Target: Protein C10 from Panpulmonata, possibly a single domain of it: MAYGKPHLTLHECKGALRDILDTFNLPENVAKLDEARLAAGNDMLKSMQNIFPTATQMQIQVIERYGFLADGEGLVQFTKVVRSYEDQDPDVRLLNSQLRSILLPPVTVTHPNVNQNGGS

Starting nanobody, with both chains numbered sequentially: QVQLQESGGGLVQAGGSLRLSCAASGSTFGSLLTGWYRQAPGKQRELLASIIITGGTRYADSVKDRFTISRDNAKNTVYLQINSLKPEDTAVYYCNSLYIKGGFVLESYWGQGTQVTVSS

This is the structural model for those sequences.
Amino acid sequence: MAYGKPHLTLHECKGALRDILDTFNLPENVAKLDEARLAAGNDMLKSMQNIFPTATQMQIQVIERYGFLADGEGLVQFTKVVRSYEDQDPDVRLLNSQLRSILLPPVTVTHPNVNQNGGS
Amino acid sequence: QVQLQESGGGLVQAGGSLRLSCAASGSTFGSLLTGWYRQAPGKQRELLASIIITGGTRYADSVKDRFTISRDNAKNTVYLQINSLKPEDTAVYYCNSLYIKGGFVLESYWGQGTQVTVSS
Repeated sequence: MAYGKPHLTLHECKGALRDILDTFNLPENVAKLDEARLAAGNDMLKSMQNIFPTATQMQIQVIERYGFLADGEGLVQFTKVVRSYEDQDPDVRLLNSQLRSILLPPVTVTHPNVNQNGGS
Repeated sequence: QVQLQESGGGLVQAGGSLRLSCAASGSTFGSLLTGWYRQAPGKQRELLASIIITGGTRYADSVKDRFTISRDNAKNTVYLQINSLKPEDTAVYYCNSLYIKGGFVLESYWGQGTQVTVSS
């Protein structure tokens, strides 16, 4: 059992990120993620609070296959490895960006500070 | 800054029970994932149980029939009920909680630990 940071090559890191994305796209998981987004309605913060716990369950299953502990410590170690490669490799940056777009849905905001009377 | 404080440890006779608490301060959000761990002198730290913010739980096989993890989101507190205690359960018990920080950064935090001592 590894006591320090787990060993991932760059190719394994990309593989793990692709596996996470594939896992999010399984029909069962798409339904769970969509339910989490809908439950929050238009509240962006509440949407993130619903999506991240759901996504954490899915990510833990994947990273365990790559030798990380299936817990919060393992997920933190995994994200540190990803960030180390993200600084070095554009493909990791792209894959991580795709992951972020699933976790944080796009926000279309016209006027978040709308005055009720037009700017009194 | 999130801070975790364990409590509820102490000296107990074999066959007895304790309820450990992991109280969080310094965050407006509940933890995504909290785990309870223990470490006896000269041994590796082991994961005993974990709970996600939406209530799903996991247990180590060695304790699954004796330990129960639960959470009170209103109090930002995670509990570990530890029953039918044996001298082998003597250890320092730790909690670790996973949080989201700005920009998709996940971080985990450890408490200081609480000693559980089980007498024969």

Every structure and effect reported here came from a computer model's assessment of the interface, and none was measured.

Trial 1 was I100->L/F104->L, which, per the model, probably enhanced recognition of the target. In CDR3, L100 kept the isoleucine's contact with target F52 and also reached M48. The binder's L104 still met target L104 but lost the phenylalanine's contact with F52. Elsewhere, binder R58 formed a salt bridge with target E64. Leucine may have fitted the nonpolar M48/F52 patch better, though neither swap was isolated. The pair became the baseline.

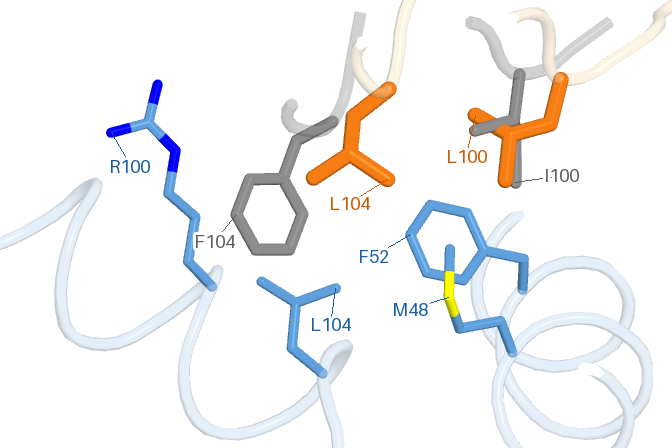
I100->L/F104->L beside target M48, F52, R100 and L104, with old side chains gray, new ones orange and target residues blue. Only one of the repeated predictions is pictured each time, with dashes for its possible hydrogen bonds; the text counts only contacts that most of the models share.

Carrying L98->M in trial 2, the binder was about level with the baseline in predicted binding. Leucine at this CDR3 position rested on target G72, and the longer methionine extended to L75 and V76 as well. The extra contacts brought no clear benefit, so L98 stayed.

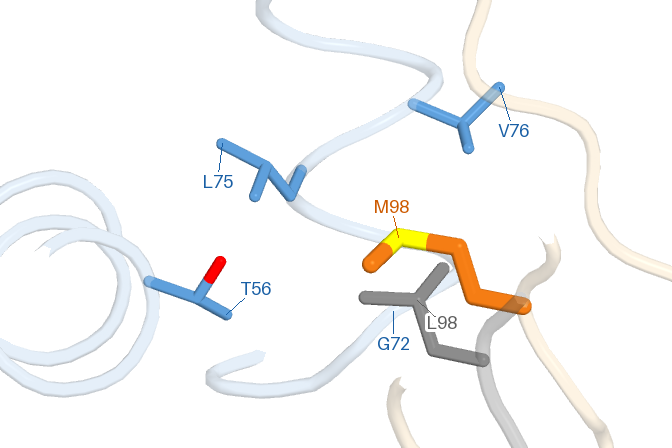
L98->M with target T56, G72, L75 and V76.

In trial 3, predicted affinity for the I53->V/L98->Y variant fell sharply. In the baseline, I53 of CDR2 lay against target P53 and L98 against G72. The model could not place the variant reliably, leaving no new contacts to interpret and no way to separate the swaps. Both were dropped.

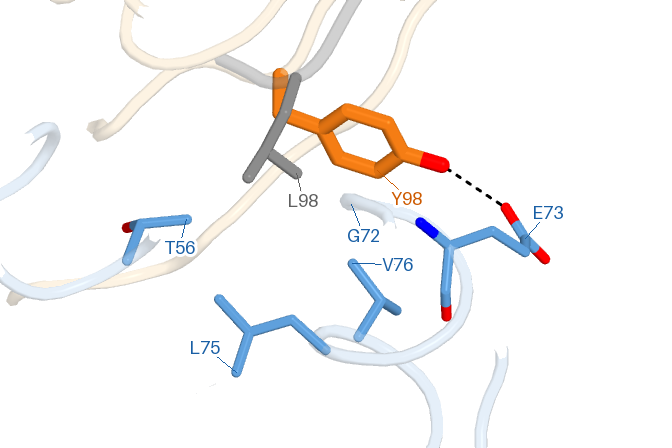
L98->Y with target T56, G72, E73, L75 and V76.

For trial 4, L104->M, the computed affinity call was up. Methionine kept the contact with target L104 and recovered the one with F52. Its flexible, unbranched chain plausibly spanned these hydrophobic residues where leucine fell short. M104 joined the baseline.

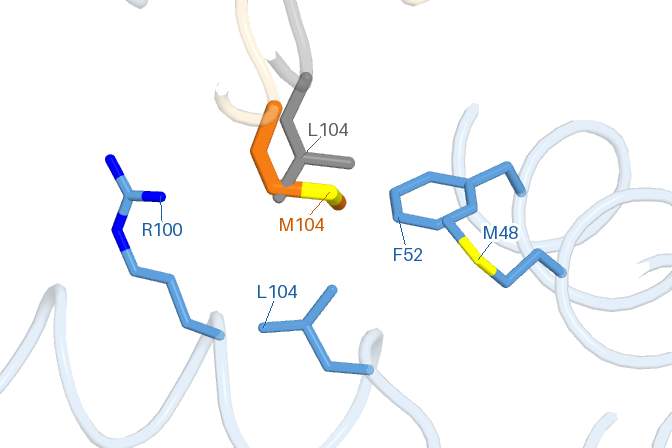
L104->M with target M48, F52, R100 and L104.

Trial 5, I52->T, probably impaired recognition, according to the model. Isoleucine in CDR2 covered target P53 and Q57, while threonine retained only Q57. A smaller, more polar side chain likely offered too little nonpolar surface to this helix, and I52 was kept.

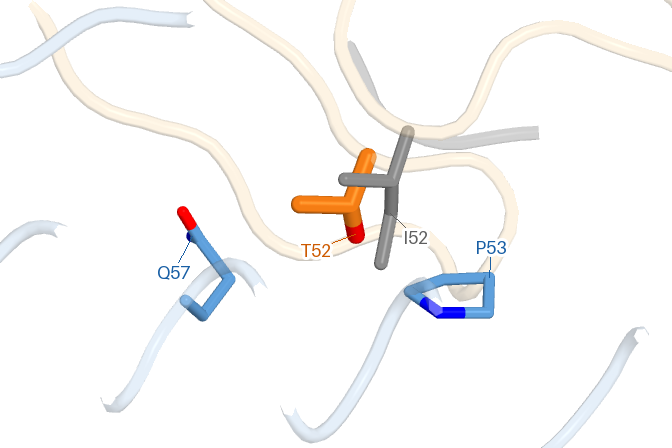
I52->T with target P53 and Q57.

With L98->Y alone in trial 6, the binder was essentially unchanged in modelled binding. Its pose differed, however, and the tyrosine lay on target P53 instead of G72, so the tie did not show that a ring fitted the original site. It did suggest that tyrosine alone might not explain trial 3, although the baseline had changed since. The swap was not adopted.

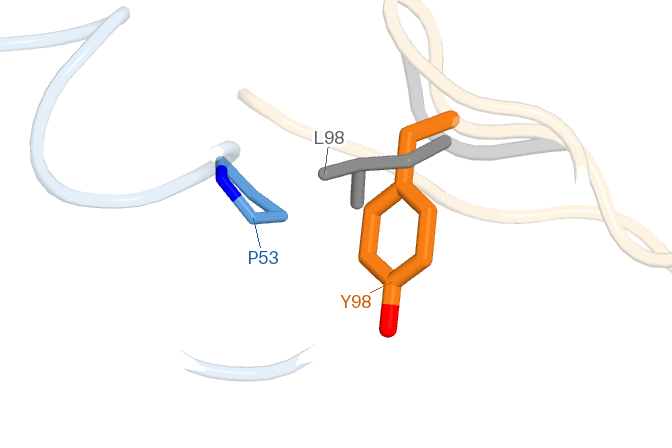
L98->Y with target P53, the old binder superimposed on the new pose.

Predicted affinity for trial 7, I52->T/M104->L, went down. This time T52 held target P53 and lost Q57. Leucine at binder position 104 touched target R100 and L104 but gave up F52, while binder I53 picked up Q49. The result agreed with trials 4 and 5, which had favored methionine and isoleucine individually, and the baseline stood.

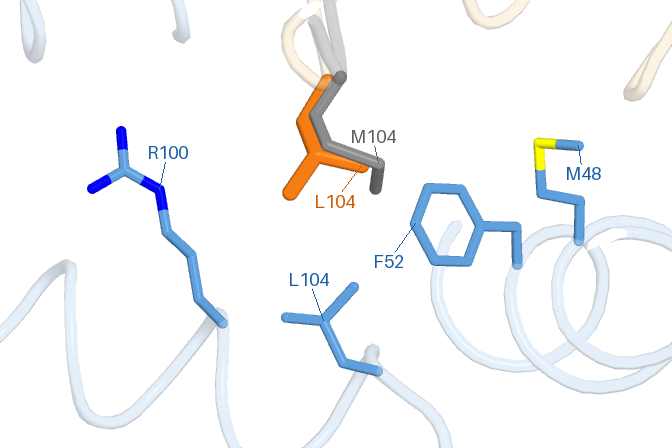
M104->L with target M48, F52, R100 and L104.

Trial 8, L106->F, was flagged as lower in computed affinity. The ring kept this CDR3 position on target L75 and added T79, and binder W110 gained a hydrogen bond to E73. However, binder M104 left target L104 for R100. The added bulk may have pushed the loop off a better hydrophobic contact, so L106 remained.

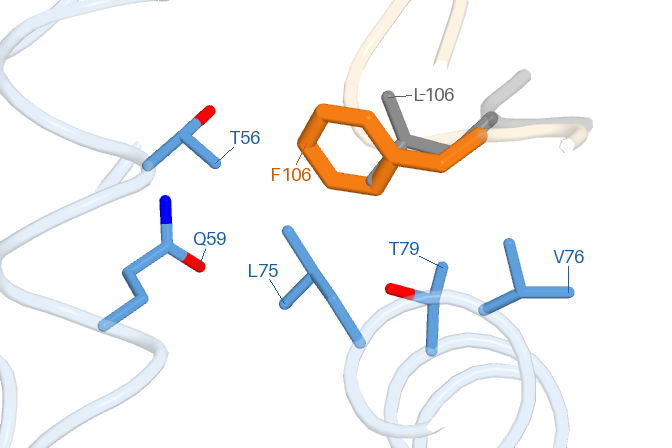
L106->F with target T56, Q59, L75, V76 and T79.

In trial 9, L33->F/S108->L probably weakened recognition, as the model saw it. L33 in CDR1 had touched target T56 and D71, whereas phenylalanine met I60, D71 and G72. At CDR3 position 108, a hydrogen bond to target E73 gave way to packing against G72 and E73. Depriving a carboxylate of its polar partner could have been costly, as could losing T56. Neither swap was kept.

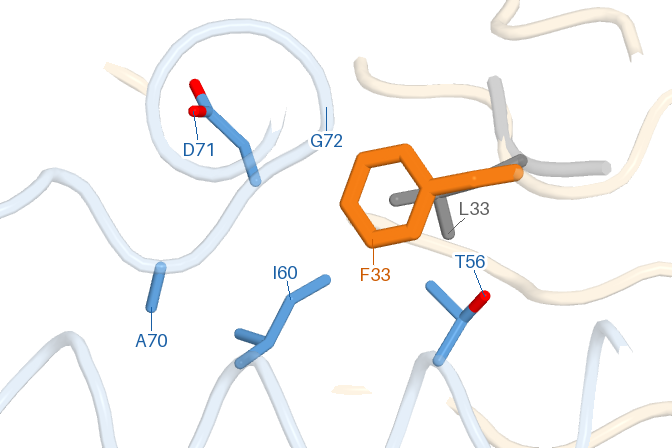
L33->F with target T56, I60, A70, D71 and G72.

Carrying N96->V/L100->N in trial 10, the binder was severely impaired in predicted binding, with no dependable pose. N96 had only grazed target E73, while L100 had packed against F52. Putting a polar amide beside that aromatic ring was the more obvious suspect, but the swaps were not tested separately. Both were discarded.

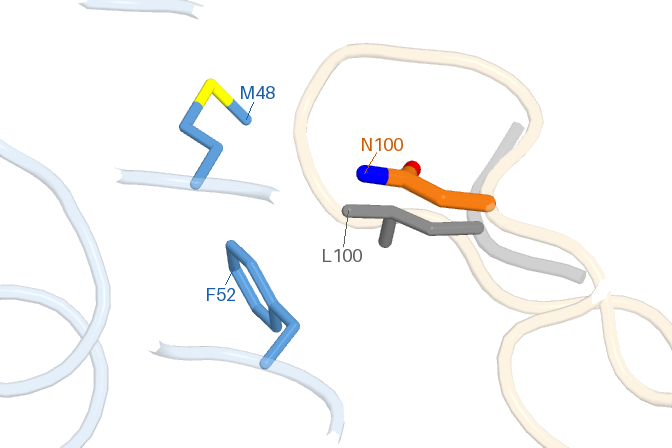
L100->N with target M48 and F52, the variant overlaid on the earlier design's pose.

For I52->M/L98->T in trial 11, predicted affinity dropped. M52 kept target P53 but traded Q57 for T56, and T98 stayed on G72. New contacts from binder T54 to target P53 and from binder M104 to target L103 did not compensate. As with threonine, the replacement at 52 failed to cover P53 and Q57 together, which may have mattered. The baseline held.

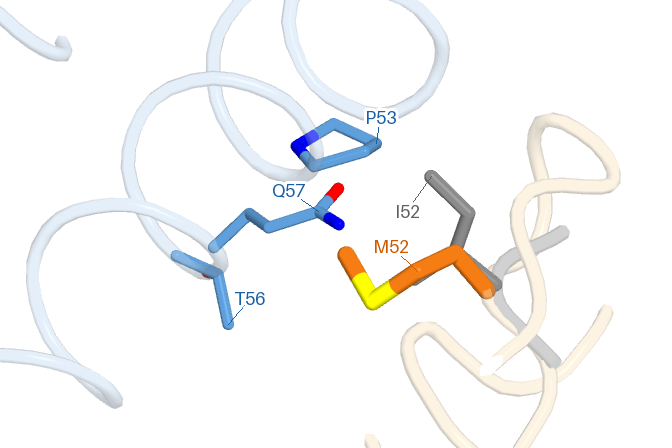
I52->M with target P53, T56 and Q57.

The computed affinity call for trial 12, M104->F/L106->M, was down. Binder F104 met target F52 and L104 just as methionine had, and M106 stayed on target L75. The unchanged partners did not explain the decline, and the pair was set aside.

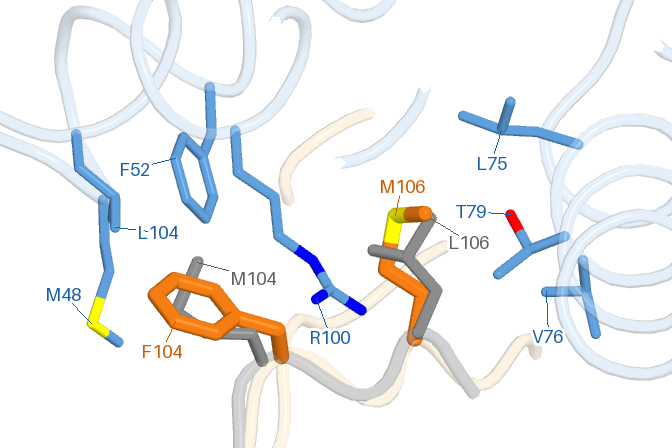
M104->F/L106->M with target M48, F52, L75, V76, T79, R100 and L104.

Per the model, T54->L/N96->S/S108->H in trial 13 probably damaged recognition heavily. T54 in CDR2 had brushed target Q49 and P53, but leucine contacted A36, outside the usual site. S96 lost the faint contact with target E73, and H108 leaned on G72 and E73 without serine's hydrogen bond. Weaker polar pairing or a displaced CDR2 could have contributed. None of the swaps was retained.

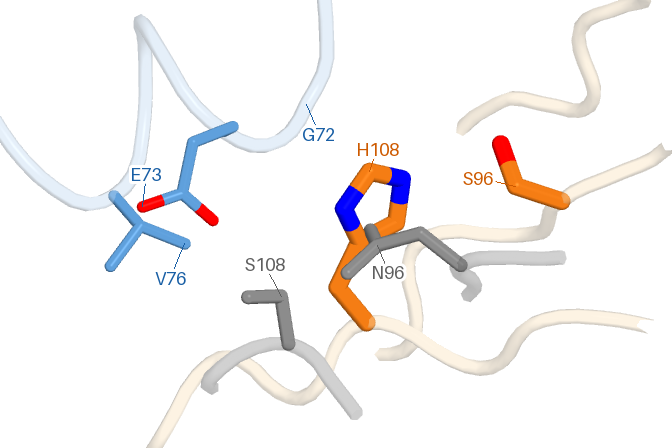
N96->S/S108->H with target G72, E73 and V76.

With I52->V/L106->P/S108->R in trial 14, the binder fell far below the baseline in predicted binding and could not be placed with confidence. The original residues had engaged target P53 and Q57, L75, and E73, respectively. Proline restricts the backbone and might have distorted CDR3, but no structure could support that reading. The baseline was unchanged.

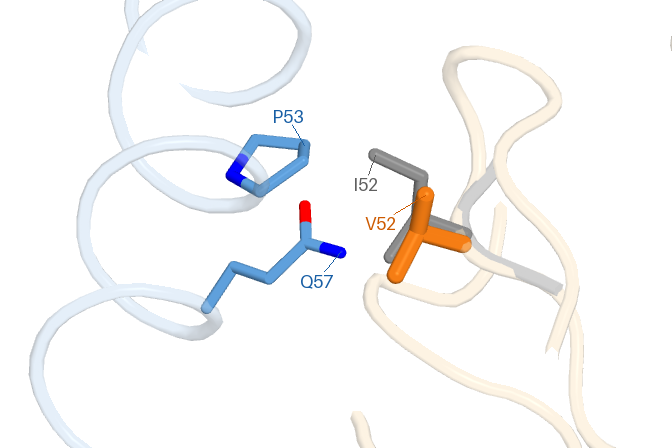
I52->V with target P53 and Q57.

Predicted affinity for trial 15, L32->F/N96->H/L100->V, went steeply down, again without a trustworthy pose. Binder L32 in CDR1 had rested on target F52 and P53, L100 on F52, and N96 lightly on E73. Enlarging one neighbor of F52 while shortening another may have spoiled the fit, though N96->H could also have contributed. The set was dropped.

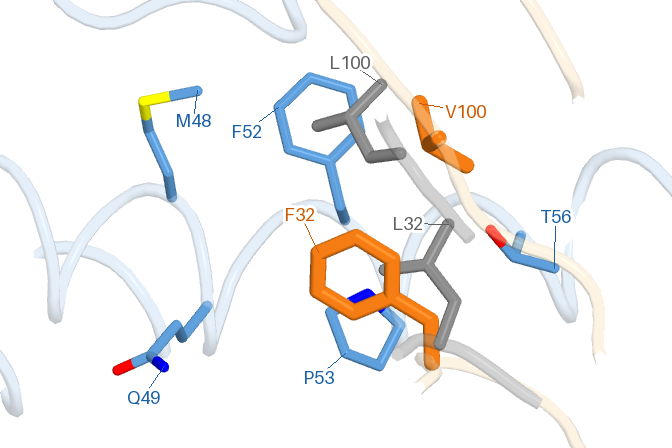
L32->F/L100->V with target M48, Q49, F52, P53 and T56, the variant overlaid on the earlier design's pose.

Trial 16, L33->M/T54->N/E107->D, was flagged down in computed affinity. M33 kept target D71 but lost T56, N54 settled against P53, and D107 skimmed V76 as glutamate had. Binder I53 gained target Q49, but binder L32 lost P53, and both L100 and M104 came away from F52. That loosening of the hydrophobic center was a likely cause, and the swaps were not carried forward.

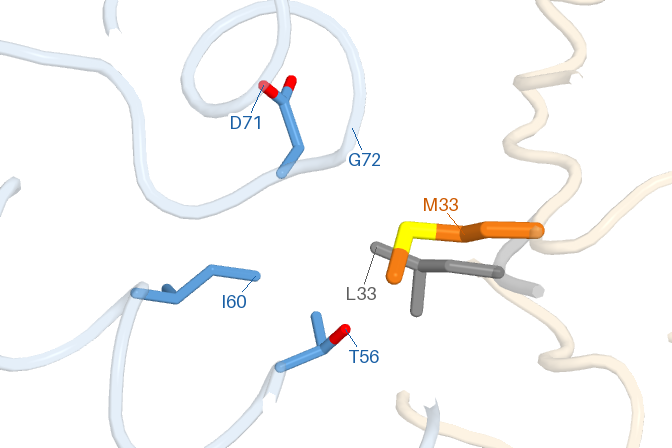
L33->M with target T56, I60, D71 and G72.

In trial 17, R58->K/V105->D probably improved recognition, by the model's estimate. Neither original residue had a stable target contact in the baseline. K58 in CDR2 only grazed target Q57 and Q61, but D105 in CDR3 formed a salt bridge with R83. Binder M104 also gained target R100 and L103, and W110 hydrogen-bonded to E73. The charge pair may have anchored CDR3, although it was not tested alone. Both swaps entered the baseline.

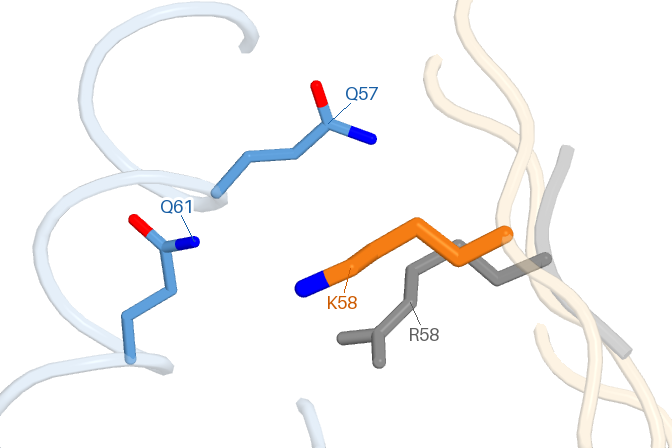
R58->K with target Q57 and Q61.

Carrying L33->K in trial 18, the binder was greatly impaired in modelled binding and had no reliable pose. Leucine had packed against target T56. Although acidic D71 lay nearby, the site apparently did not accommodate a charged amine in place of snug nonpolar packing. L33 stayed.

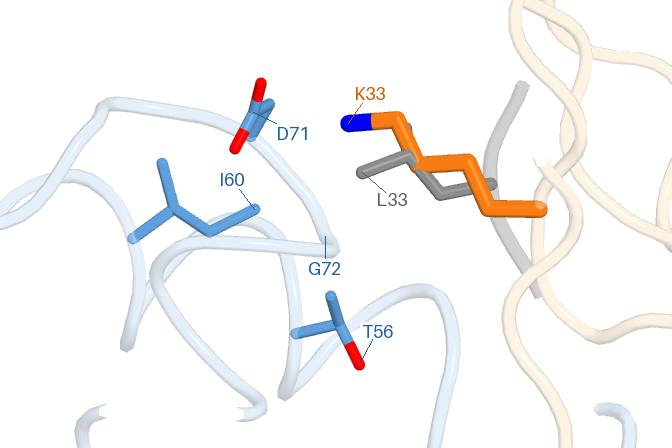
L33->K with target T56, I60, D71 and G72.

Predicted affinity for trial 19, G30->I/S31->L/I53->S, rose sharply. G30 and S31 in CDR1 had made no lasting target contact. I30 now packed against target L45, M48 and Q49, taking over L45 and Q49 from binder F29, while L31 brushed P53. S53 touched target Q49 and P53 only lightly, where isoleucine had packed on P53, and binder T54 closed onto that proline. Fuller coverage of the hydrophobic patch by I30 was a plausible explanation, though no swap was isolated. All were kept.

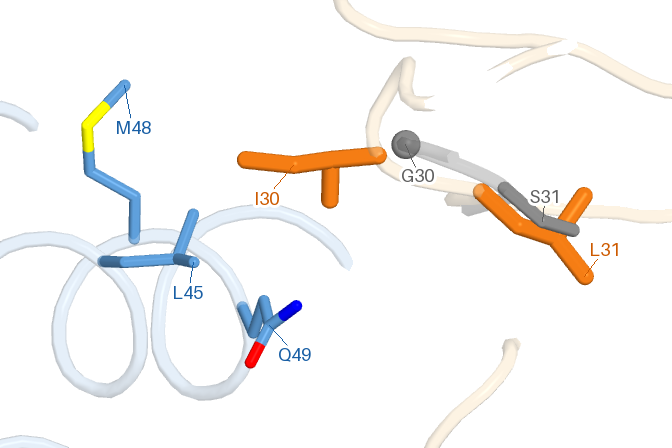
G30->I/S31->L with target L45, M48 and Q49.

The trial 19 design was the best overall, with a confidently modelled interface and far stronger predicted binding than the start. It carried G30->I/S31->L/I53->S/R58->K/I100->L/F104->M/V105->D.

Final sequence: QVQLQESGGGLVQAGGSLRLSCAASGSTFILLLTGWYRQAPGKQRELLASIISTGGTKYADSVKDRFTISRDNAKNTVYLQINSLKPEDTAVYYCNSLYLKGGMDLESYWGQGTQVTVSS

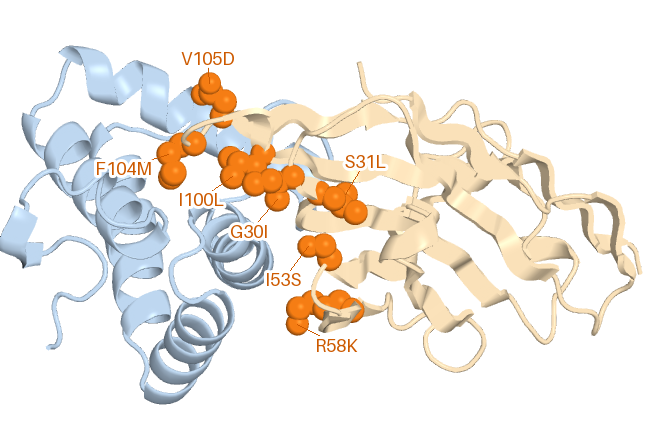
The final complex, with the target pale blue, the binder pale orange and side chains that differ from the start as orange spheres.

Overall, the predictions favored aliphatic side chains around the target's helical L45/M48/F52/P53 patch. Binder I30, L32 and L100 covered it, and a flexible methionine at 104 linked target F52 to R100, L103 and L104. Isoleucine at binder position 52 spanned target P53 and Q57, while leucines at 33, 98 and 106 met T56, G72 and L75. Position 98 was comparatively tolerant, accepting methionine without predicted gain.

Around this center, the favored design supplied matched polar partners: an acidic residue at binder position 105 for target R83, and hydrogen bonds from framework Y37 to target D71, framework W110 to E73, and the G56 backbone to Q57.

The predictions argued against lysine at binder position 33, threonine at 52 and phenylalanine at 106. Less certainly, since the evidence came from combined swaps, they disfavored polar or shortened residues at 100, rings at 32 and 33, and replacing S108. Extra contacts alone were a poor guide, especially when they came at the expense of packing on target F52 or L104.